# Designing an antibody Fv against a GyrI-like protein

The target is a bacterial GyrI-like small molecule binding domain-containing protein.

Target sequence: MNQEEYIQLGLNGEAPLKIIMRGSIEEVETNKVGVVSIVFATMDKKLAAEKIKEWSSKESQSYYMVYSVPLDTDLTALEHYPSIAITKEDLA

Starting Fv, with heavy (HC) and light (LC) chains each numbered sequentially: VH: QVQLVQSGAEVKKPGASVKVSCKASGYSDDVYTINWMRQAPGQGLEWMGWIINLLDTTKYADKFQGRVTFTLDTSISTAYMELSRLRSDDTAVYYCARTQVKDGEYREYWGQGTLVTVSS VL: DVVMTQSPLSLPVTLGQPASISCRSSQSQHFFGMGPSLHWYLQKPGQSPQLLIYKVSNRASGVPDRFSGSGSGTDFTLKISRVEAEDVGVYYCMQDGKNPYTFGQGTKLEIK

Backbone model:
């Protein structure tokens, strides 16, 4: 699955809460670090879609993804759970 | 099973525009993506871009930016691709493909293709 | 653009024998660990392309288990364990990890 297909999966989840996460590379003093942030939370699927489109377009160097998040659930058991990998290549 | 039926073949002169339709059977409330590709005679596949049925979000390959427009009319389950300022090297079969992820399942359906011939 | 390079471009195979098609990408398919967004398609004569393998190694619905995919980084392979007459056509690898999405040149598989 590509990024657009994962966005579809995140928006179409049954759980009403949608979160948007951002992966970015930041400089702290002399080092590069990967940073993962939750940047938006909403019960409005259409608004979540609007925001991820806007931010992905505006900040093309950052990675944005949306997830449907159920309560009282081990999120790592979901097929598409809140996570972003930072690789050596991202830090180069 | 979804079927995608594309509009018929077209013959155009250089400088004209063409609008290809891609109609899906049935309605869907789910989010899906329509990718557009083309294939020149005897050549490989080339991606042109996509449209997603959420706010009609589009992405165009840079090569086509400014010449291609994707639209959706969800009331009739039909996607459209319009290519303007046609040149002879736009002669190709144009394909739509619908991708959808539902219940963890990846589903992809292709239209039959639409031949567009550009000749003077 | 990410260039996808297939080898061979023409693949004559004896019926019942194995076949192997290579695909190399000009860049690693990394964007915050999206993983290898590398897919394989078959276009049979006179038909639209059809998905065979998605995300390197996952067979699409209805695809026989004689088809398998493998690879990582920039190097990917499609294998057919025993070629059948219905396998004739042009095979494409495709990446959709970076815009624009790009296809390999195609490999024409023929029964010799």
């Amino acid at each position: 699955m590509n990024q657009e297909e994962y966005i579809q999966l995140g928006l179409n989840g049954e759980a009403p809460l949608k979160i948007i996460m951002r992966g970015s590379i930041e400089e702290v003093e002399t080092n590069k670090v990967g940073v993962v942030s939750i940047v938006f939370a909403t019960m409005d699927k259409k608004l979540a879609a609007e925001k991820i489109k806007e931010w992905s377009s505006k900040e093309s160097q950052s990675y944005y993804m949306v997830y449907s998040v159920p309560l009282d659930t081990d999120l790592t058991a979901l097929e598409h759970y809140p996570s972003i990998a930072i690789t050596k290549e991202d830090l180069a | 099973q979804v079927q995608l039926v594309q509009s018929g073949a077209e013959v155009k002169k250089p400088g004209a525009s063409v609008k290809v339709s891609c109609k899906a059977s049935g309605y869907s409330d789910d989010v899906y993506t329509i990718n557009w590709m083309r294939q020149a005679p005897g050549q490989g596949l080339e991606w042109m871009g996509w449209i997603i049925n959420l706010l009609d979000t589009t992405k165009y390959a840079d090569k086509f930016q400014g010449r291609v427009t994707f639209t959706l009319d969800t009331s009739i389950s039909t996607a459209y691709m319009e290519l303007s300022r046609l040149r002879s090297d736009d002669t190709a079969v144009y394909y739509c493909a619908r991708t959808q992820v539902k219940d963890g399942e990846y589903r992809e359906y292709w239209g039959q293709g639409t031949l567009v011939t550009v000749s003077s | 653009d990410v260039v996808m390079t297939q080898s061979p471009l023409s693949l004559p195979v004896t019926l019942g024998q194995p076949a192997s098609i290579s695909c190399r990408s000009s860049q690693s398919q990394h964007f915050f660990g999206m993983g290898p967004s590398l897919h394989w398609y078959l276009q049979k004569p006179g038909q639209s392309p059809q998905l065979l393998i998605y995300k390197v190694s996952n067979r699409a619905s209805g695809v026989p288990d004689r088809f398998s995919g493998s690879g990582s980084g920039t190097d990917f392979t499609l294998k057919i364990s025993r070629v059948e007459a219905e396998d004739v056509g042009v095979y494409y690898c495709m990446q959709d990890g970076k815009n624009p999405y790009t296809f390999g040149q195609g490999t024409k598989l023929e029964i010799k």

Every structure and binding outcome here comes from prediction, not measurement.

## 1. HC Q100->E

Problem. HC Q100, in CDR-H3, grazes target Q8. Does HC Q100->E improve predicted binding?

Solution. No, it is neither better nor worse. Glutamate also only grazes Q8. The start remains the reference, the best design so far, on which each mutant is built.

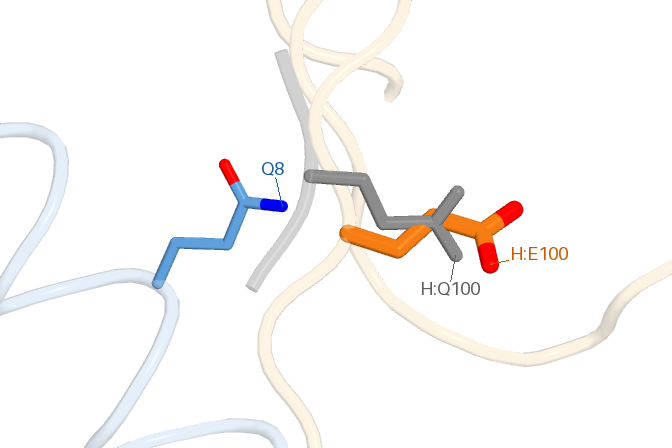
HC Q100->E beside target Q8, with the old side chain gray, the new one orange and target residues blue. The close-ups each come from a single predicted structure, whose polar contacts are dashed; the text counts only contacts that most of the models share.

## 2. HC D30->Y and LC D96->G

Problem. HC D30 (CDR-H1) brushes target N12. LC D96 (CDR-L3) hydrogen-bonds to target N2 but lies near the like-charged target E5. HC D30->Y with LC D96->G: keep or toss?

Solution. Either; predicted binding is about the same, and the reference stays. The mutant cannot be placed reliably, so contacts offer no explanation.

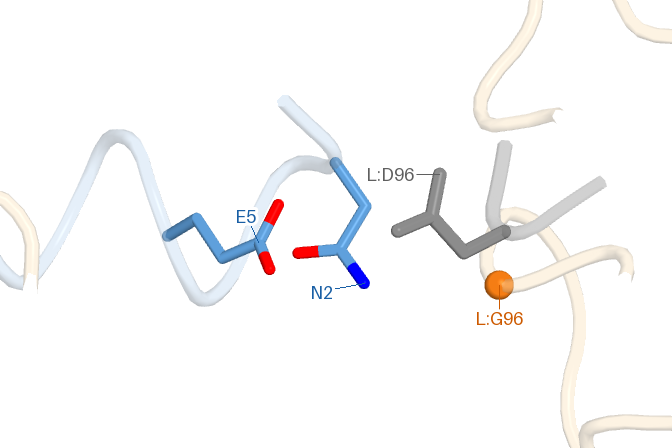
LC D96->G with target N2 and E5.

## 3. HC T99->Y

Problem. HC T99 (CDR-H3) lightly touches target E5 and Q8. Say whether HC T99->Y hurts or helps.

Solution. It hurts predicted binding and is dropped. No dependable pose emerges, but an aromatic ring may be too bulky here.

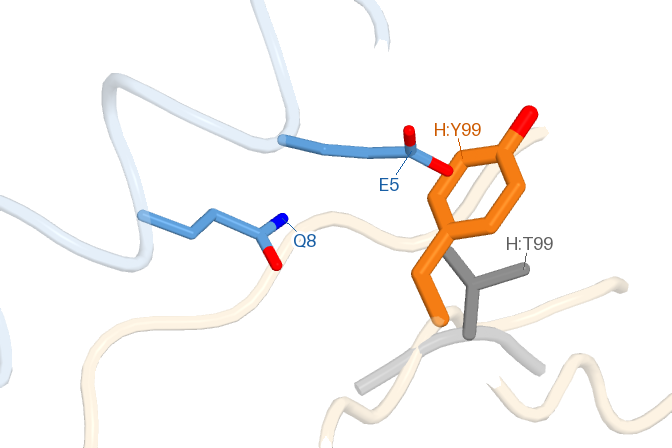
HC T99->Y with target E5 and Q8.

## 4. LC Y101->R

Problem. LC Y101 (CDR-L3) hydrogen-bonds to target N2. Is LC Y101->R a neutral change?

Solution. Yes, it is predicted to be neutral, and tyrosine stays. Arginine forms a salt bridge with target E5 instead, apparently an even trade of polar contacts.

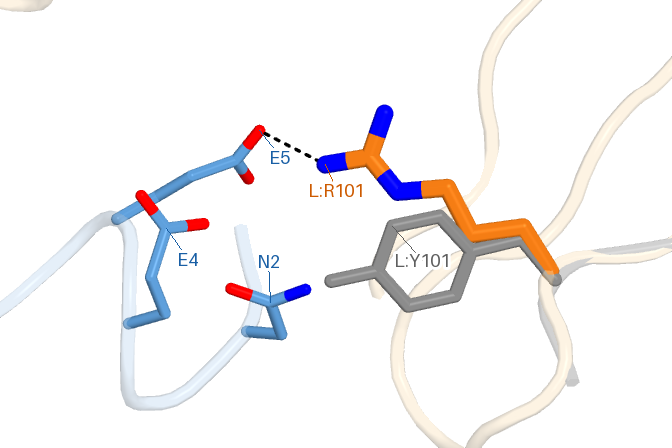
LC Y101->R with target N2, E4 and E5, the old binder overlaid on the new pose.

## 5. HC V101->W

Problem. HC V101 (CDR-H3) rests against target M1, E5 and L9. Is the HC V101->W mutant a better binder than the reference?

Solution. No, they are predicted to be on par, so valine stays. Tryptophan packs only against M1, so its extra surface seems to go unused.

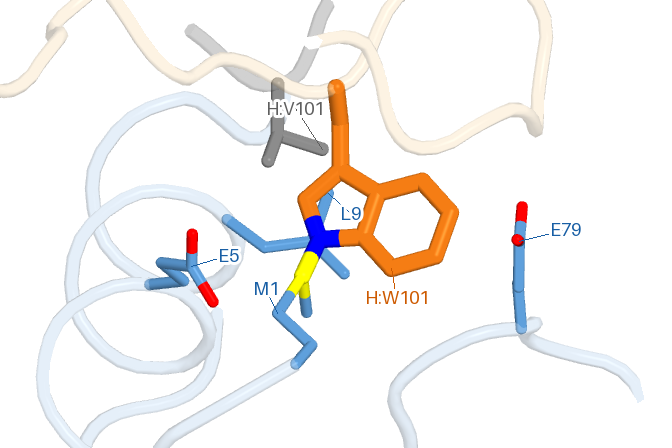
HC V101->W with target M1, E5, L9 and E79.

## 6. LC S28->G

Problem. LC S28 (CDR-L1) makes no lasting target contact. Does LC S28->G improve binding?

Solution. No, computed binding holds level, and serine stays. Glycine does not engage the target either, which probably explains the tie.

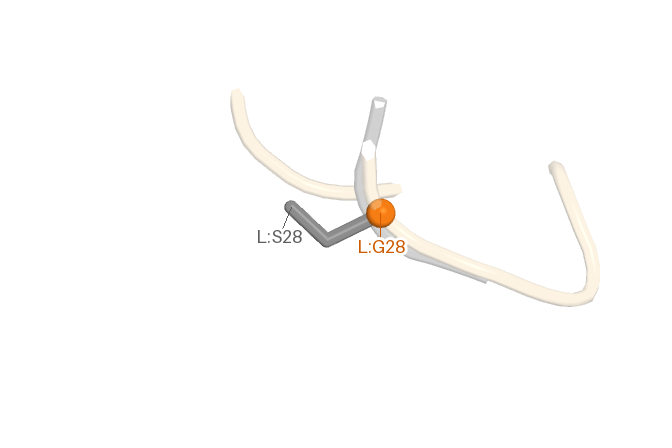
LC S28->G, with no target residue close enough to draw.

## 7. LC G33->I

Problem. LC G33 (CDR-L1) skims target A85, T87 and D90. LC G33->I: keep or toss?

Solution. Either; predicted binding hardly moves, and glycine stays. Isoleucine lies against target G23, Y63, I84 and I86, with a backbone hydrogen bond to D90. However, LC F31 loses Y63, and LC F32 loses I84 and I86, suggesting that isoleucine merely takes over its neighbours' surface.

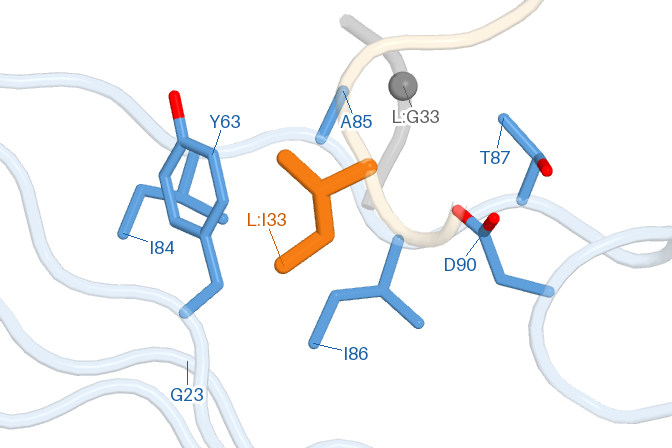
LC G33->I with target residues including Y63, I84, I86 and D90.

## 8. HC T99->N and HC E105->Y

Problem. In CDR-H3, HC T99 grazes target E5 and Q8, while HC E105 has no stable target partner. Say whether HC T99->N with HC E105->Y hurts or helps.

Solution. The pair helps predicted binding and becomes the reference. Asparagine hydrogen-bonds to Q8, HC L55 gains contact with target K53, and the tyrosine remains unengaged. The new bond is a plausible cause, but neither change is tested alone.

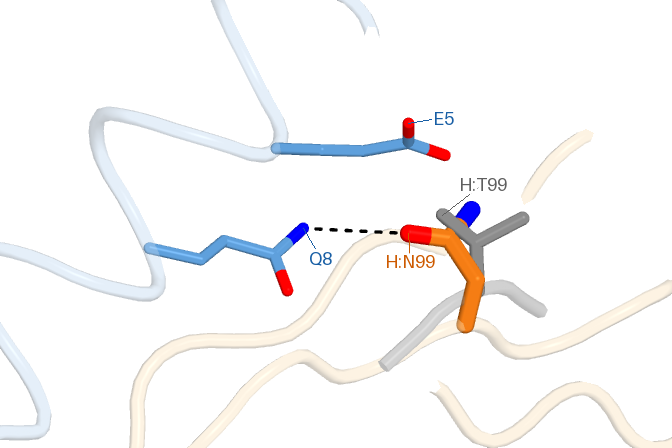
HC T99->N with target E5 and Q8.

## 9. HC V101->I and LC D96->S

Problem. HC V101 touches target M1, E5 and L9, and its backbone hydrogen-bonds to target Q8 and N12. LC D96 hydrogen-bonds to target N2. Is HC V101->I with LC D96->S neutral?

Solution. No, it is predicted to be detrimental and is discarded. Both positions tolerate other changes in earlier mutants, and without a trustworthy pose the cause is unclear.

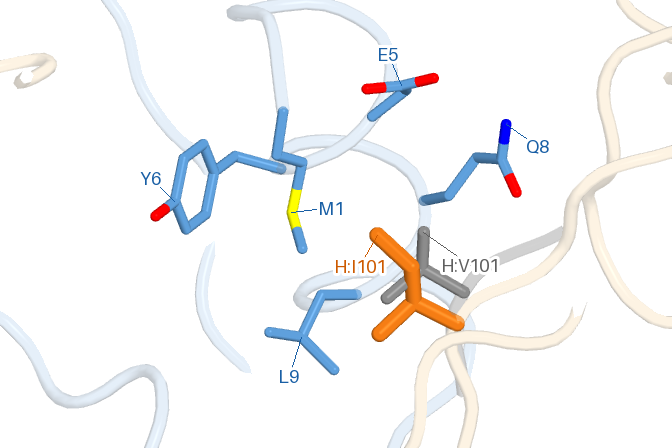
HC V101->I with target M1, E5, Y6, Q8 and L9.

## 10. HC T33->N

Problem. HC T33 (CDR-H1) hydrogen-bonds to target Q8. Does HC T33->N make a better binder than the reference?

Solution. No, the prediction puts them on par, and threonine stays. Asparagine loses the bond and the pose shifts. New hydrogen bonds, from the HC Y32 backbone to Q8 and from HC N35 to target E5, may offset this and losses at target L11 and N12.

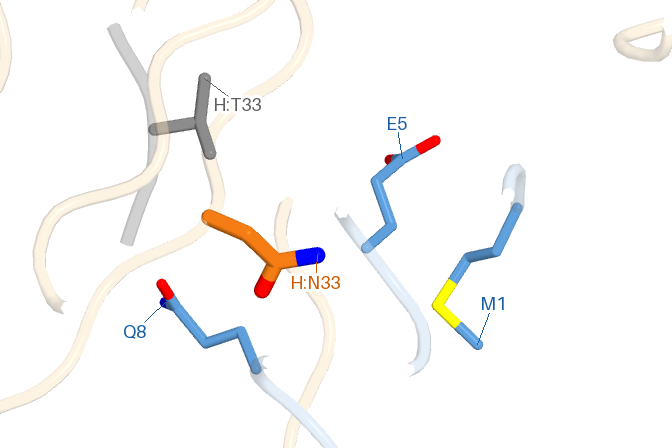
HC T33->N with target M1, E5 and Q8.

## 11. HC Q100->E

Problem. HC Q100 now brushes target Q8 and N12. Does HC Q100->E improve on this reference?

Solution. Yes, predicted binding improves, and the change is kept. Glutamate only grazes Q8, but HC V101 now packs against it. HC D103 trades like-charged target E14 for target E79, to which the HC G104 backbone hydrogen-bonds. Since the same change is neutral in mutant 1, its benefit probably depends on the surrounding loop.

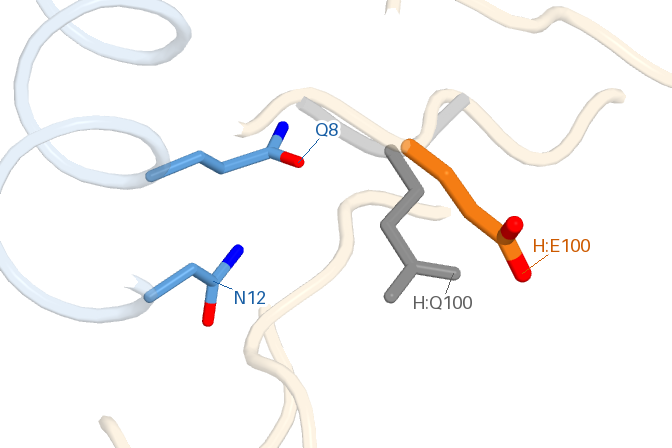
HC Q100->E with target Q8 and N12.

## 12. LC Q29->P

Problem. LC Q29 (CDR-L1) has no persistent target contact. LC Q29->P: keep or toss?

Solution. Keep; modelled binding improves. Proline has no target partner either, but its rigidity may steady the loop. Among other shifts, HC W50 gains a hydrogen bond to target E4, while HC N99 exchanges its bond to target Q8 for contact with target M1.

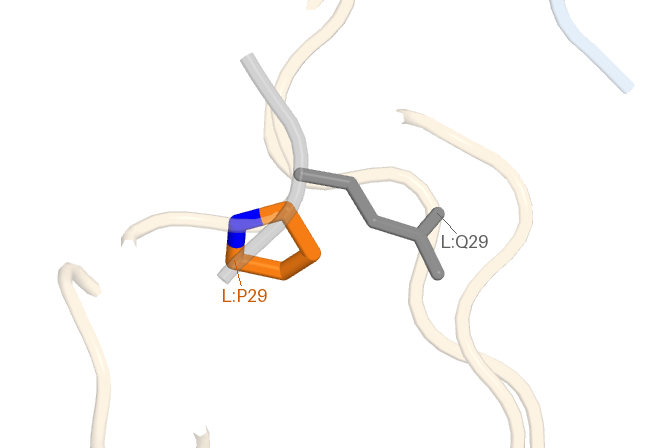
LC Q29->P, with no target residue close enough to draw.

## 13. HC N99->I and LC H30->S

Problem. HC N99 rests on target M1. LC H30 (CDR-L1) touches target E89 and D90, hydrogen-bonding to the E89 backbone. Say whether HC N99->I with LC H30->S hurts or helps.

Solution. The pair helps predicted binding and is carried forward. The isoleucine backbone hydrogen-bonds to target Q8, serine lets go of the target, and HC D56 gains a salt bridge with target K53. The interface may be settling into a better fit, though neither change can be credited alone.

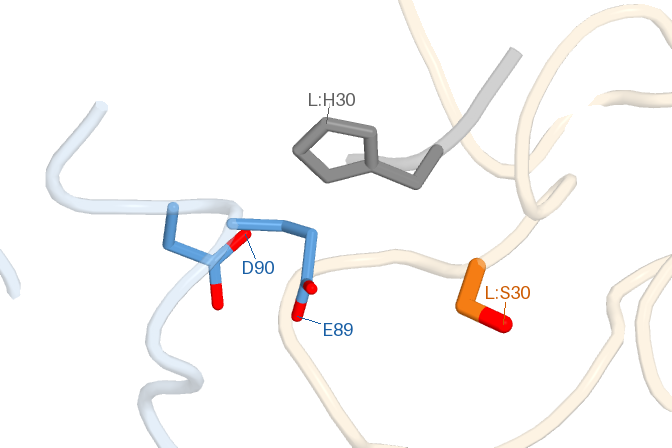
LC H30->S with target E89 and D90.

## 14. HC Y106->F and LC Y101->I

Problem. HC Y106 (CDR-H3) lies against target E5, and LC Y101 now hydrogen-bonds to target E4. Is HC Y106->F with LC Y101->I neutral?

Solution. No, it is predicted to be strongly detrimental, so both tyrosines stay. The pose is uncertain. Each change removes a hydroxyl beside a glutamate, perhaps leaving this acidic patch short of polar partners.

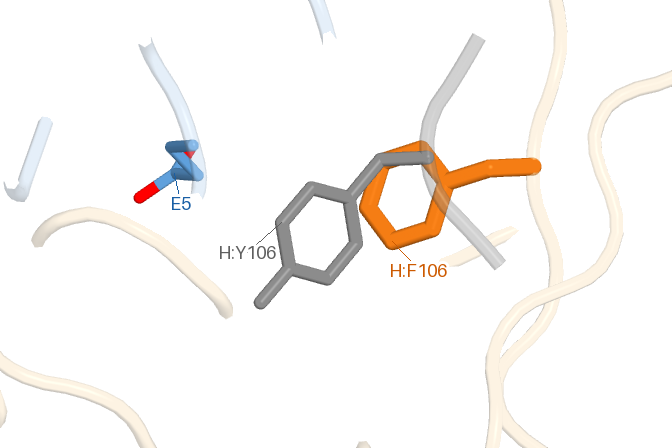
HC Y106->F with target E5, overlaid on the earlier design's pose.

## 15. HC L55->R

Problem. HC L55 (CDR-H2) nestles against target L11, A49 and I52. Is the HC L55->R mutant a better binder than the reference?

Solution. No, it is predicted to be far poorer and is rejected. No reliable pose results, but a long, charged side chain probably suits this nonpolar patch badly.

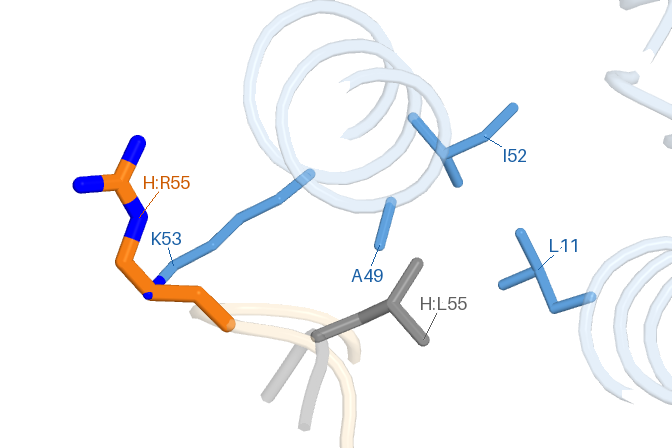
HC L55->R with target L11, A49, I52 and K53, overlaid on the earlier design's pose.

## 16. HC L55->D and LC M34->L

Problem. HC L55 covers that same patch, and LC M34 (CDR-L1) touches target I84 and A85. Does HC L55->D with LC M34->L improve binding?

Solution. No, this is a large predicted regression with no credible pose, and the reference stands. Burying a charge is again a likely cost, though the LC change may contribute.

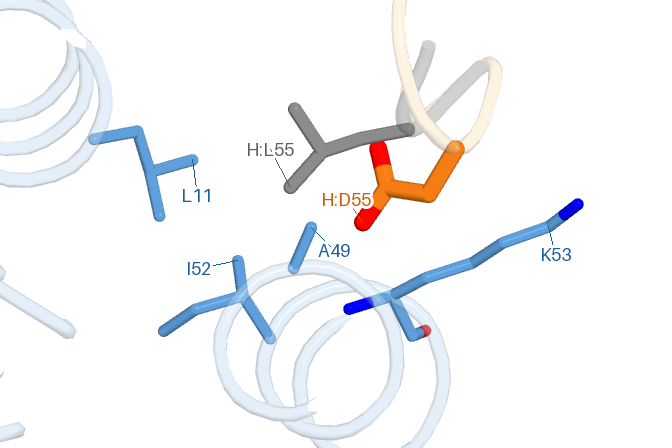
HC L55->D with target L11, A49, I52 and K53, overlaid on the earlier design's pose.

## 17. HC L55->V and LC S37->T

Problem. HC L55 still meets target L11, A49 and I52, while LC S37 (CDR-L1) skims target M1, N2 and E5. HC L55->V with LC S37->T: keep or toss?

Solution. Keep; predicted binding improves. Valine holds A49 and I52, HC L54 regains A49, and both threonine and LC F31 settle against M1. A smaller nonpolar residue at HC 55 and an added methyl at LC 37 may each tighten the fit, but their effects are not separated.

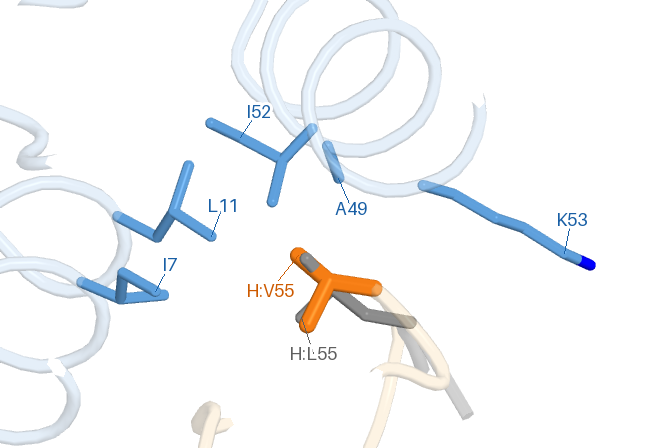
HC L55->V with target I7, L11, A49, I52 and K53.

## 18. HC W50->Y

Problem. HC W50 (CDR-H2) lies against target E4 and hydrogen-bonds to it. Say whether HC W50->Y hurts or helps.

Solution. Neither, by prediction, so tryptophan stays. Tyrosine keeps the packing but loses the bond. Backbone hydrogen bonds to target Q8 shift from HC V101 to HC V31 and HC I99, possibly compensating.

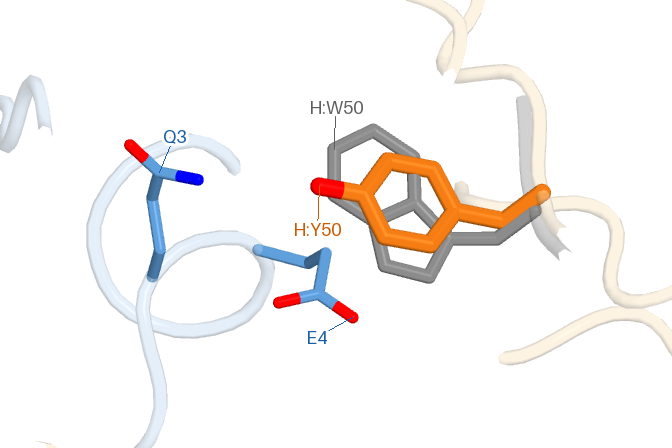
HC W50->Y with target Q3 and E4.

## What this target wants

The best design is mutant 17, predicted to bind far better than the start. It carries HC L55->V, T99->I, Q100->E and E105->Y, plus LC Q29->P, H30->S and S37->T.

Final sequence: VH: QVQLVQSGAEVKKPGASVKVSCKASGYSDDVYTINWMRQAPGQGLEWMGWIINLVDTTKYADKFQGRVTFTLDTSISTAYMELSRLRSDDTAVYYCARIEVKDGYYREYWGQGTLVTVSS VL: DVVMTQSPLSLPVTLGQPASISCRSSQSPSFFGMGPTLHWYLQKPGQSPQLLIYKVSNRASGVPDRFSGSGSGTDFTLKISRVEAEDVGVYYCMQDGKNPYTFGQGTKLEIK

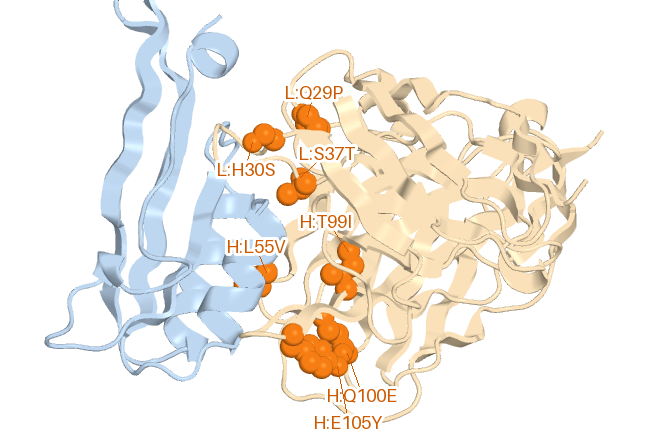
The final complex, target pale blue and binder pale orange, with side chains that differ from the start as orange spheres.

The predictions favor polar partners along the target's N-terminal stretch and first helix: LC D96 for N2, HC W50 and LC Y101 for E4, LC K55 for E5, and HC T33 for Q8. HC V31 and HC V101 add compact packing and backbone hydrogen bonds, HC Y106 rests on target E5, and LC T37 covers target M1.

On either side, they favor nonpolar side chains. HC L54 and HC V55 meet the target's A49 and I52 patch, with acidic HC D56 paired to target K53. LC F31, F32 and M34 cover the surface around target Y63 and I84. Proline at LC 29 and, in a suitable loop, glutamate at HC 100 appear to help indirectly.

The predictions argue against charge at HC 55, tyrosine at HC 99, combining HC V101->I with LC D96->S, and making HC Y106 and LC Y101 nonpolar together.